Interviewer: A proline in a loop of the target has both antibody chains gathered around it. The target is the single-stranded DNA-binding protein of Amedibacterium intestinale, and the binder is an Fv.

Target sequence: MNLSVFVGNVKEKPELMETPNGKFYAKVVISVERAFQNSEGITERDDIEFIFWNGLAKPFVDGVEKGSIVSVKARVQSRKYKNTKKETKLDYEFIVEKYSILVDKK

Starting heavy and light chains: VH: EVKLVESGGGLVQPGGSLSLSCAASGFDFSYFGMTWVRQPPGKALEWLALIESEARGETTEYSASVKGRFTISRDNSQSILYLQMNALRAEDSATYYCTRLANPLYLFLYWGQGTTLTVSS VL: DIQMTQSPASLSVSVGETVTITCRATKNIDDDLAWYQQKQGRSPQLLVYAADNLIDGVPSRFSGSGSGTQFSLRINSLQSEDFGNYYCQHNYNPPFTFGGGTKLEIK

Structure prediction before any mutation:
């Protein structure tokens, strides 16, 4: 079992994408604030890419703009590949399972 | 179901003009890039033109064989792709296919049935 | 512009045989190579993308291979429904040129 939960800002308006087999997806970078300040008193942010699959993709793309505040529940999935030096590299993908677009409550 | 239906083909004299259209249904048209591809009788496929999705600014690209004579355009509100063809020549005689791309790859995933243009005196 | 040279132009073979169609690009296109099948009187259909990935539903007797400038499509144990025309196409950058095609006929 793996689980990750993030709250942050959509960095750029996402684009609806499609695999060659006709499955929709979107890749979305969400800027997430760290819970602490660095030695200079600055709160840094992490840019984390999330993948929205199938029925999650279009509603999310339609529902957000650059800067939209969202929460995502994701699983982490590993990916192995070889670089140009034939070294096996390990990478990770965040696959969204659930999301909320956070609305201003005035 | 994705459906692409070309129309507007016919017989035209050399130097003439003709506009093709492609009616799209079964998907959200403005999200996808669209292309035109032609095939002369008994010959190979030839890519002609591309118009990008709304998100990508609807920018266009043309093959050298048609640049300056053909204009690709789209009406996202009606889900129609167009090809305006001017200064037609005998070598433009072909079946013309409307195709839809898969973002972000330039793969020609869905094709219409084609409409036939004959340029003859 | 990137040109695609496809060979052979035609093949006449029997059901059950294995065929190989080749495609050469004039410039490196990485693995941005697709294969299409076009049956008589019909529109092309995508079979293979990124050189060696089969579209879902394409029989496993089809396989693509290659990278850079040299690519091939192999059909094992040819079936009667496999005859028609085959085209390679690069999707590296515009113009997205096609190969000249291969007509596969049943002997």
């Amino acid at each position: 079992m793996n689980l990750s939960v993030f709250v942050g800002n959509v960095k750029e308006k996402p684009e609806l994408m499609e695999t060659p087999n006709g499955k929709f997806y979107a890749k979305v970078v969400i800027s997430v604030e760290r819970a602490f300040q660095n030695s200079e008193g600055i709160t840094e942010r992490d840019d984390i890419e999330f993948i929205f699959w199938n029925g999650l993709a279009k509603p999310f793309v339609d529902g957000v703009e650059k800067g939209s505040i969202v929460s995502v529940k994701a699983r982490v999935q590993s990916r192995k590949y070889k670089n140009t030096k034939k070294e096996t590299k390990l990478d990770y993908e965040f696959i969204v399972e659930k999301y909320s677009i956070l609305v201003d409550k005035k | 179901e994705v459906k692409l239906v070309e129309s507007g083909g016919g017989l035209v004299q050399p130097g003439g003009s003709l506009s093709l259209s492609c009616a799209a249904s079964g998907f959200d048209f403005s999200y996808f890039g669209m292309t035109w591809v032609r095939q002369p009788p008994g010959k190979a496929l030839e890519w002609l033109a591309l118009i990008e999705s709304e998100a990508r600014g609807e920018t266009t690209e043309y093959s050298a064989s048609v640049k300056g004579r053909f204009t690709i355009s789209r009406d996202n509100s009606q889900s129609i792709l167009y090809l305006q063809m001017n200064a037609l020549r005998a070598e433009d005689s072909a079946t013309y296919y409307c195709t839809r791309l898969a973002n972000p790859l330039y793969l020609f995933l869905y094709w219409g049935q084609g409409t036939t243009l004959t340029v003859s005196s | 512009d990137i040109q695609m040279t496809q060979s052979p132009a035609s093949l006449s073979v029997s059901v059950g045989e294995t065929v190989t169609i080749t495609c050469r690009a004039t410039k490196n296109i990485d693995d941005d190579l697709a294969w299409y099948q076009q049956k008589q009187g019909r529109s092309p259909q995508l079979l293979v993308y990124a050189a060696d990935n089969l579209i879902d539903g394409v029989p496993s007797r089809f396989s693509g291979s290659g990278s850079g400038t040299q690519f091939s499509l192999r059909i094992n144990s040819l079936q009667s429904e496999d005859f028609g025309n085959y085209y390679c196409q690069h999707n590296y950058n515009p113009p997205f040129t096609f190969g000249g095609g291969t007509k596969l006929e049943i002997k």

How do they meet?

Designer: Structures and effects on binding here are all computational judgments, drawn from how a predicted interface scores, and none is measured. Numbering runs sequentially along each chain. That proline is target Pro20, enclosed by heavy CDR-H3 and the light chain. Before it, target Glu15 pairs with heavy Arg56 and target Glu18 with heavy Arg100. Heavy CDR-H1 reaches a target helix bearing Lys58 and Asp62.

Interviewer: Each trial is compared with the reference, the best design so far. What does heavy Arg56Pro/Tyr110Ser do?

Designer: It scores far below the starting design. Arg56, in CDR-H2, forms a salt bridge with target Glu15, which proline cannot supply, while Tyr110 only grazes target Glu18 and Gly22. The variant has no reliable predicted arrangement, and the blame cannot be divided.

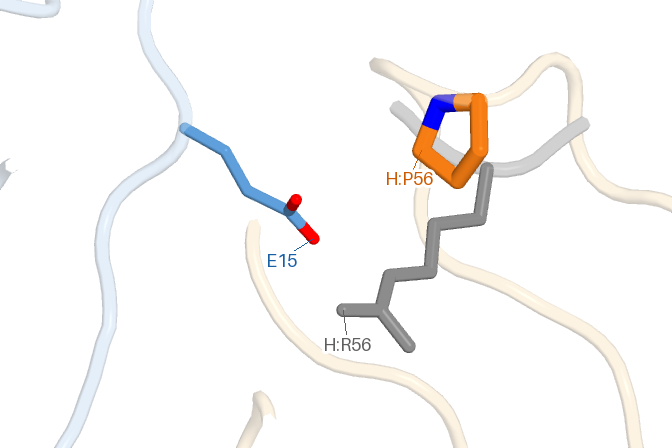
Heavy Arg56Pro beside target Glu15, with the old side chain gray, the new one orange and target residues blue. In every panel, a dashed line is a polar contact in that particular model; the text goes by what most predictions agree on, which may be fewer bonds.

Interviewer: And light Tyr49Leu?

Designer: The predicted effect is strongly negative. This framework tyrosine rests against target Pro20. Leucine is also hydrophobic, though branched where tyrosine is flat, but the complex becomes too uncertain to show what goes wrong.

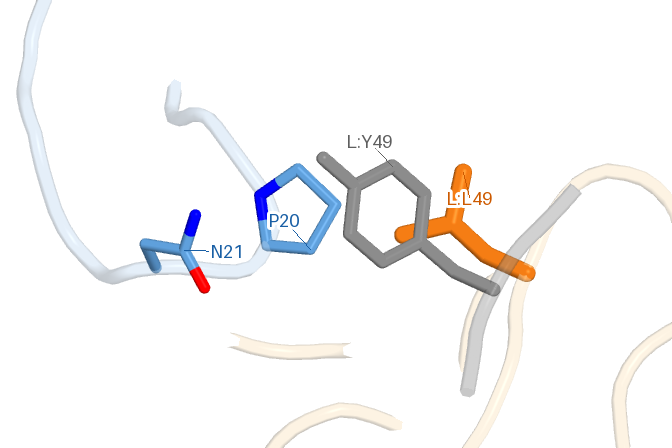
Light Tyr49Leu near target Pro20 and Asn21.

Interviewer: What about heavy Tyr31Arg, in CDR-H1?

Designer: It is inferior by the score. Tyrosine lies against target Leu16 and Lys58 and hydrogen-bonds to target Asp62. Arginine makes a salt bridge with Asp62, but gives up that packing and brings positive charge near Lys58, which heavy Asp28 also stops leaning on. A neutral ring probably suits this mixed patch better.

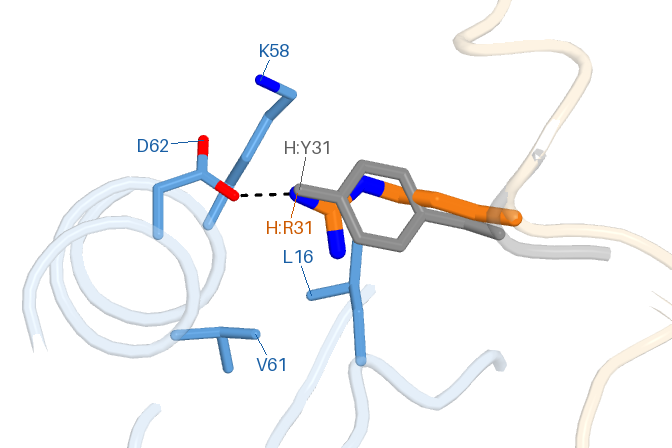
Heavy Tyr31Arg among target Leu16, Lys58, Val61 and Asp62.

Interviewer: How does heavy Leu109Tyr fare?

Designer: It scores below the reference. This CDR-H3 leucine fits against target Glu18 and Pro20, whereas tyrosine only brushes Pro20. Heavy Tyr110 gains a hydrogen bond to Glu18, apparently too little to repay the lost fit.

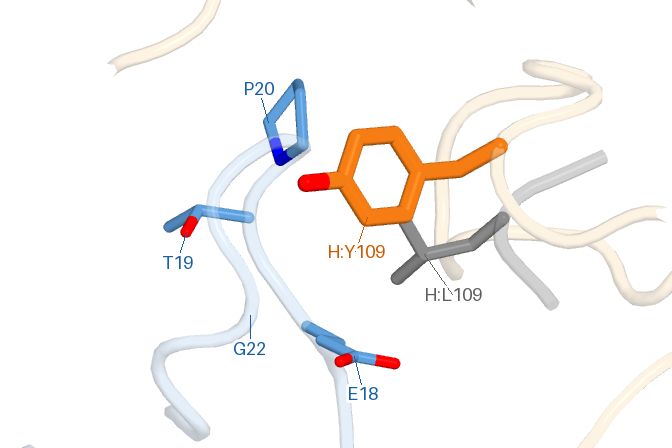
Heavy Leu109Tyr with target Glu18, Thr19, Pro20 and Gly22.

Interviewer: And heavy Pro104Tyr, in the same loop?

Designer: The predicted effect is negative. Proline sits against target Met17, while tyrosine turns to target Pro20. Heavy Asn103 takes over Met17 and heavy Tyr110 engages target Glu18, but the backbone hydrogen bond between Asn103 and Glu18 disappears. Proline's rigidity may hold the loop in register with the target strand.

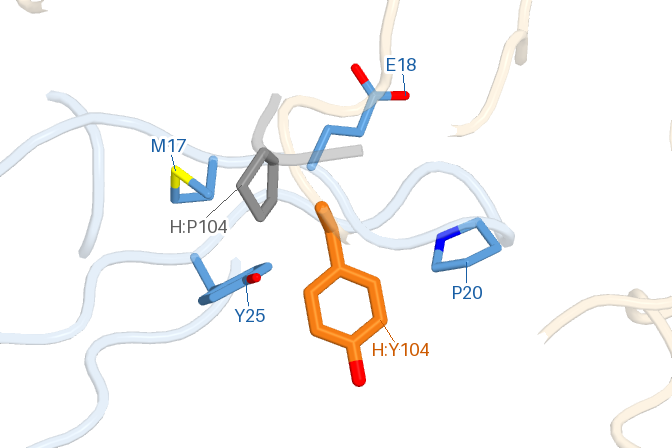
Heavy Pro104Tyr with target Met17, Glu18, Pro20 and Tyr25.

Interviewer: What comes of heavy Ala55His?

Designer: It is superior by the score and becomes the reference. Alanine in CDR-H2 hardly reaches target Glu15; histidine settles against it, and heavy Tyr110 gains a hydrogen bond to target Glu18. A larger polar ring plausibly fills unused space beside the acid.

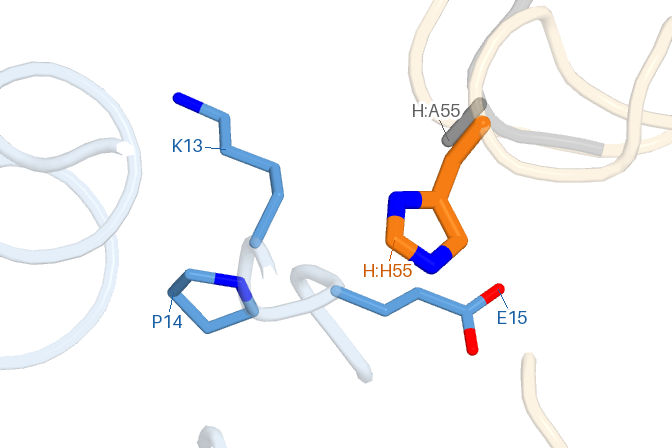
Heavy Ala55His beside target Lys13, Pro14 and Glu15.

Interviewer: With His55 in place, what does light Tyr49Asp do?

Designer: It scores about level, so the reference stands. Aspartate still contacts target Pro20, although heavy Tyr110 loses its bond to target Glu18. The aromatic ring seems dispensable here, so its loss alone is unlikely to explain the leucine result.

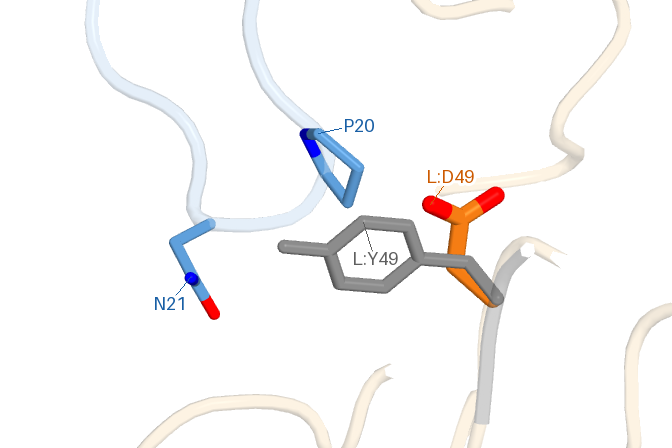
Light Tyr49Asp near target Pro20 and Asn21.

Interviewer: Take heavy Asn103Phe with light Ile55Val.

Designer: The pair is far inferior by the score. Phenylalanine keeps the backbone bond to target Glu18 and adds contact with target Glu15 and Met17, while heavy His55 gains a hydrogen bond to Glu15. The shorter valine, in CDR-L2, leaves target Pro20 and just skims Asn21. Uncovering the proline or putting a greasy ring beside an acid could each be costly.

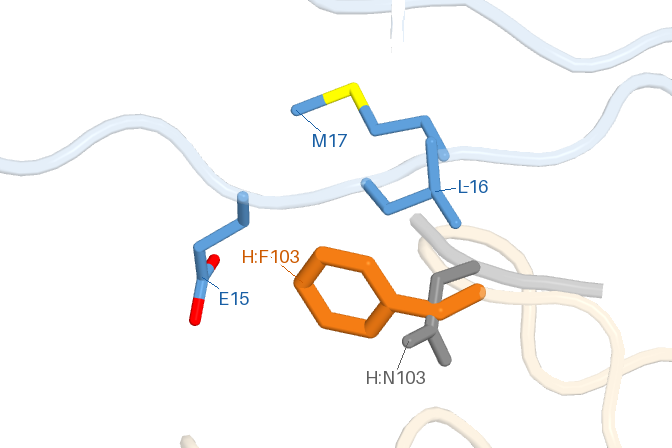
Heavy Asn103Phe with target Glu15, Leu16 and Met17.

Interviewer: What about heavy His55Ile/Arg56Lys/Pro104Leu?

Designer: That scores far below the reference. Isoleucine contacts target Lys13 and Glu15, and leucine still meets target Met17, but lysine loses arginine's salt bridge to Glu15. The backbone bond to target Glu18 slips from heavy Asn103 to Ala102, and Asn103 engages Glu15. Both the lost charge pair and the shifted loop are suspects.

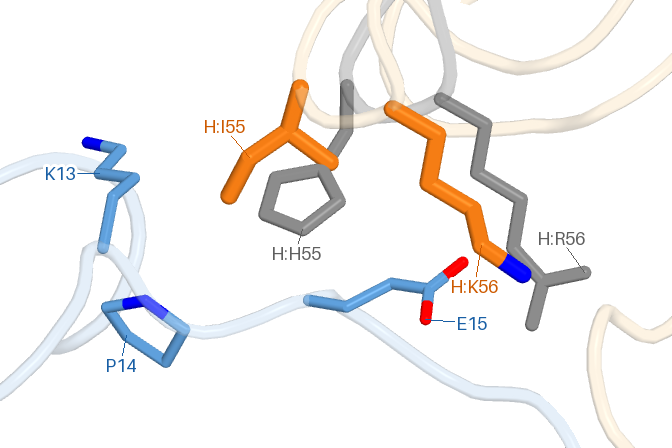
Heavy His55Ile/Arg56Lys beside target Lys13, Pro14 and Glu15.

Interviewer: And heavy Arg100Gly/Asn103Leu?

Designer: The predicted effect is strongly negative, with no dependable placement of the antibody. Both residues hold target Glu18, Arg100 by a salt bridge and Asn103 through the backbone. Glycine removes the charge and may loosen CDR-H3, but leucine's share is unknown.

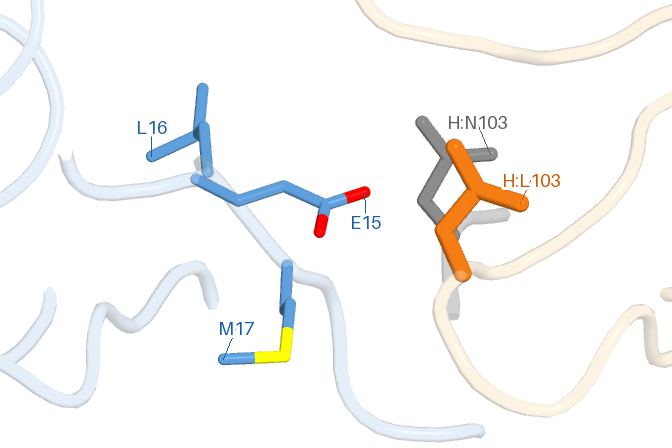
Heavy Asn103Leu with target Glu15, Leu16 and Met17.

Interviewer: How does heavy Ser53Asn/Leu105Glu with light Tyr49Ser turn out?

Designer: It scores above the reference, and all three replacements carry forward. Serine at heavy 53 scarcely reaches target Glu15, whereas asparagine hydrogen-bonds to it. Glu105 has less contact with target Pro20 than leucine had, light Ser49 still touches that proline, and heavy Tyr110 loses its bond to target Glu18. The new hydrogen bond is a plausible source of the gain, though nothing isolates it.

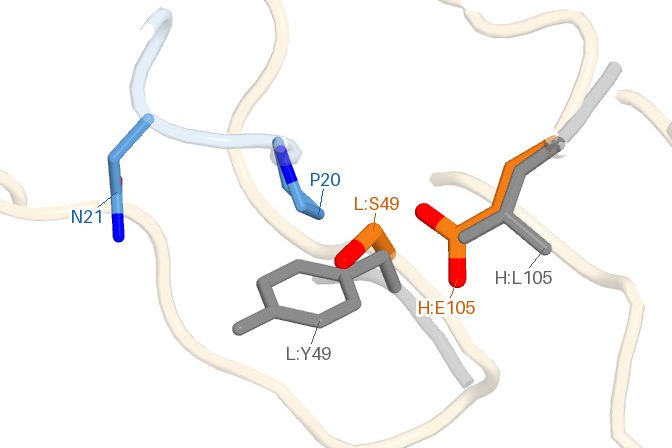
Light Tyr49Ser and heavy Leu105Glu near target Pro20 and Asn21.

Interviewer: What does heavy Phe29Leu do?

Designer: The predicted effect is roughly neutral, and it is not kept. Neither side chain has a lasting target contact. Nearby, heavy Asp28 loses its salt bridge and packing with target Lys58, and heavy Tyr31 eases away from target Asp62, suggesting some tolerance at this edge.

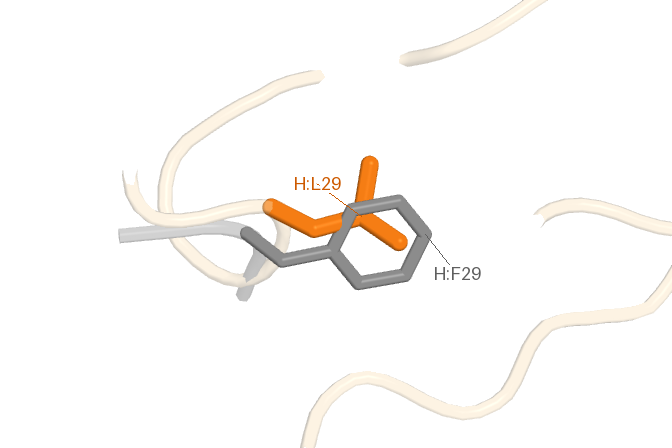
Heavy Phe29Leu, with no target residue close enough to draw.

Interviewer: And heavy Leu101Val/Tyr106Lys, in CDR-H3?

Designer: The pair is superior by the score and makes the new reference. Position 101 only grazes target Glu18, before and after, and position 106 has no consistent target contact. Heavy Glu105 now rests against target Pro20, so the loop may sit better, but direct contacts do not explain the gain.

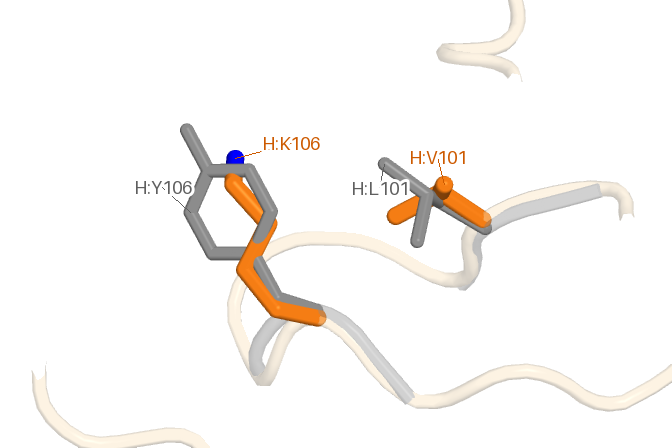
Heavy Leu101Val/Tyr106Lys, with no target residue close enough to draw.

Interviewer: What happens with heavy Pro104Thr?

Designer: It scores below the reference. Threonine trades contact with target Met17 for a hydrogen bond to target Tyr25. Heavy Asn103 picks up target Glu15, Leu16 and Met17 but loses its backbone bond to Glu18. That bond goes with tyrosine and leucine at 104 too, supporting the idea that proline sets the loop's shape.

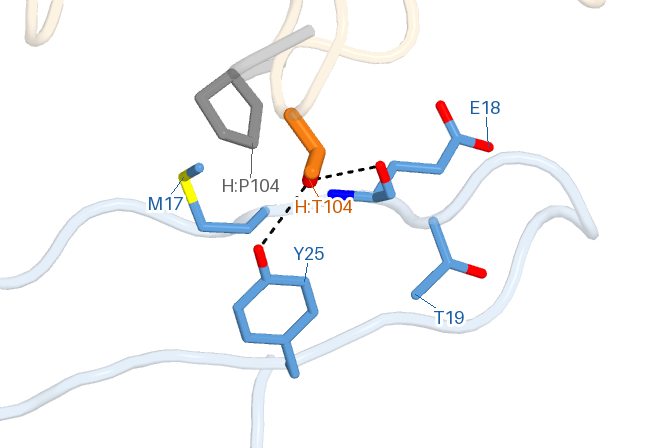
Heavy Pro104Thr with target Met17, Glu18, Thr19 and Tyr25.

Interviewer: What about heavy Asp28Met/Asn53Glu/Arg56Lys?

Designer: It is far inferior by the score. Methionine gives up the salt bridge to target Lys58, and glutamate replaces a hydrogen bond to target Glu15 with like charge. Lysine keeps the Glu15 salt bridge this time, without arginine's packing. Heavy His55 loses a bond to the target Lys13 backbone, and heavy Glu105 leaves target Pro20. Since the Lys58 bridge seemed expendable with Phe29Leu, I suspect the changes around Glu15 more.

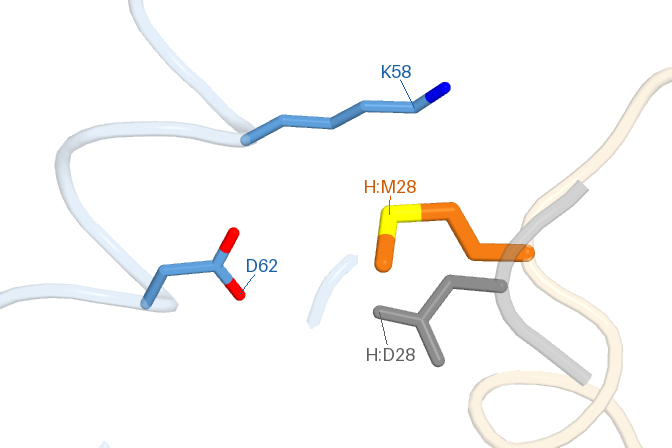
Heavy Asp28Met near target Lys58 and Asp62.

Interviewer: And heavy Leu107Ile?

Designer: It scores about even, leaving the reference as it is. Isoleucine touches target Pro20 more lightly than leucine, and light Asp56 loses a hydrogen bond to target Asn21. The other residues around the proline may cushion this modest change of shape.

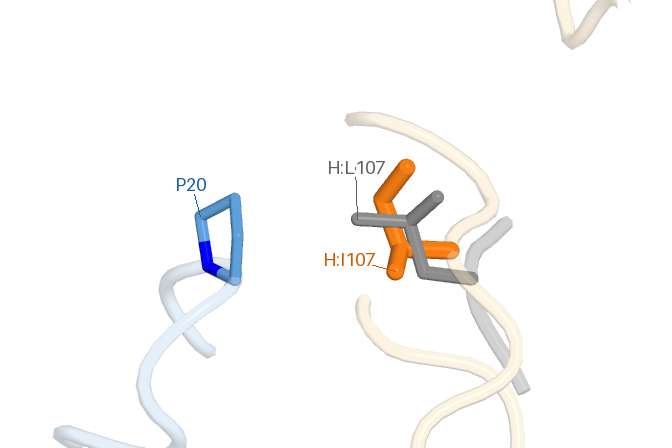
Heavy Leu107Ile beside target Pro20.

Interviewer: How does heavy Ala102Arg fare?

Designer: The predicted effect is strongly negative. Alanine tucks against target Glu18. Arginine extends across target Glu18, Thr19 and Pro20 and hydrogen-bonds to the Thr19 backbone, yet forms no salt bridge. Heavy Glu105 and Leu107 lose Pro20, and heavy Leu109 loses Glu18, so its bulk seems to displace its neighbors.

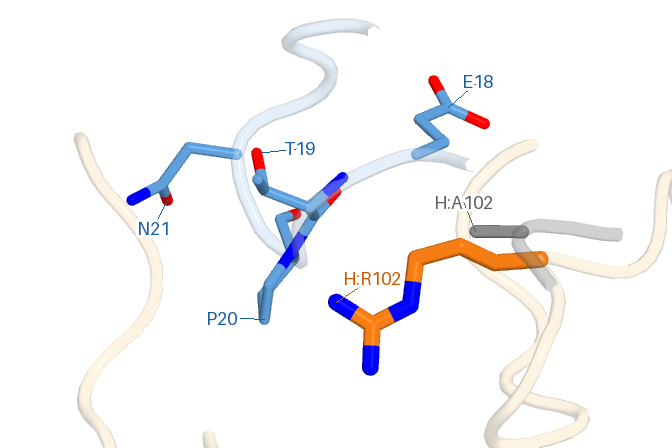
Heavy Ala102Arg with target Glu18, Thr19, Pro20 and Asn21.

Interviewer: Which design is best overall?

Designer: The one with heavy Ser53Asn/Ala55His/Leu101Val/Leu105Glu/Tyr106Lys and light Tyr49Ser. It scores far above the start, and its interface is predicted with confidence.

Final heavy and light chains: VH: EVKLVESGGGLVQPGGSLSLSCAASGFDFSYFGMTWVRQPPGKALEWLALIENEHRGETTEYSASVKGRFTISRDNSQSILYLQMNALRAEDSATYYCTRVANPEKLFLYWGQGTTLTVSS VL: DIQMTQSPASLSVSVGETVTITCRATKNIDDDLAWYQQKQGRSPQLLVSAADNLIDGVPSRFSGSGSGTQFSLRINSLQSEDFGNYYCQHNYNPPFTFGGGTKLEIK

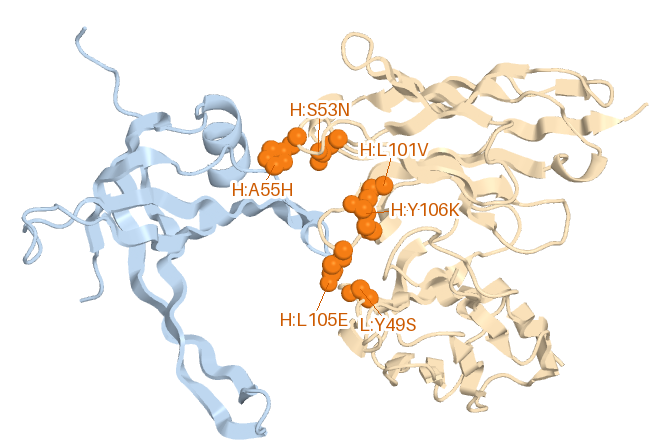
The whole final complex, with the target pale blue, the binder pale orange and side chains that differ from the start as orange spheres.

Interviewer: What does this target want from a binder?

Designer: Around target Glu15, the predictions favor polar and positive partners: heavy Asn53, His55 and Arg56, with histidine the only replacement shown to help alone. At target Glu18 they favor heavy Arg100 for charge, a small Ala102, and the Asn103 backbone bond, apparently held in place by Pro104.

Target Pro20 is best enclosed by compact hydrophobic side chains, heavy Leu107 and Leu109 and light Ile55, with room for polar ones at heavy 105 and light 49. Light Asp56 hydrogen-bonds to target Asn21, and the target helix suits a neutral aromatic, heavy Tyr31.

The predictions argue against bulk at heavy 102 or 109, replacing heavy Pro104, leucine at light 49, and positive charge beside target Lys58. Less certainly, because those replacements come in groups, they discourage removing either interface arginine or placing an acid beside target Glu15.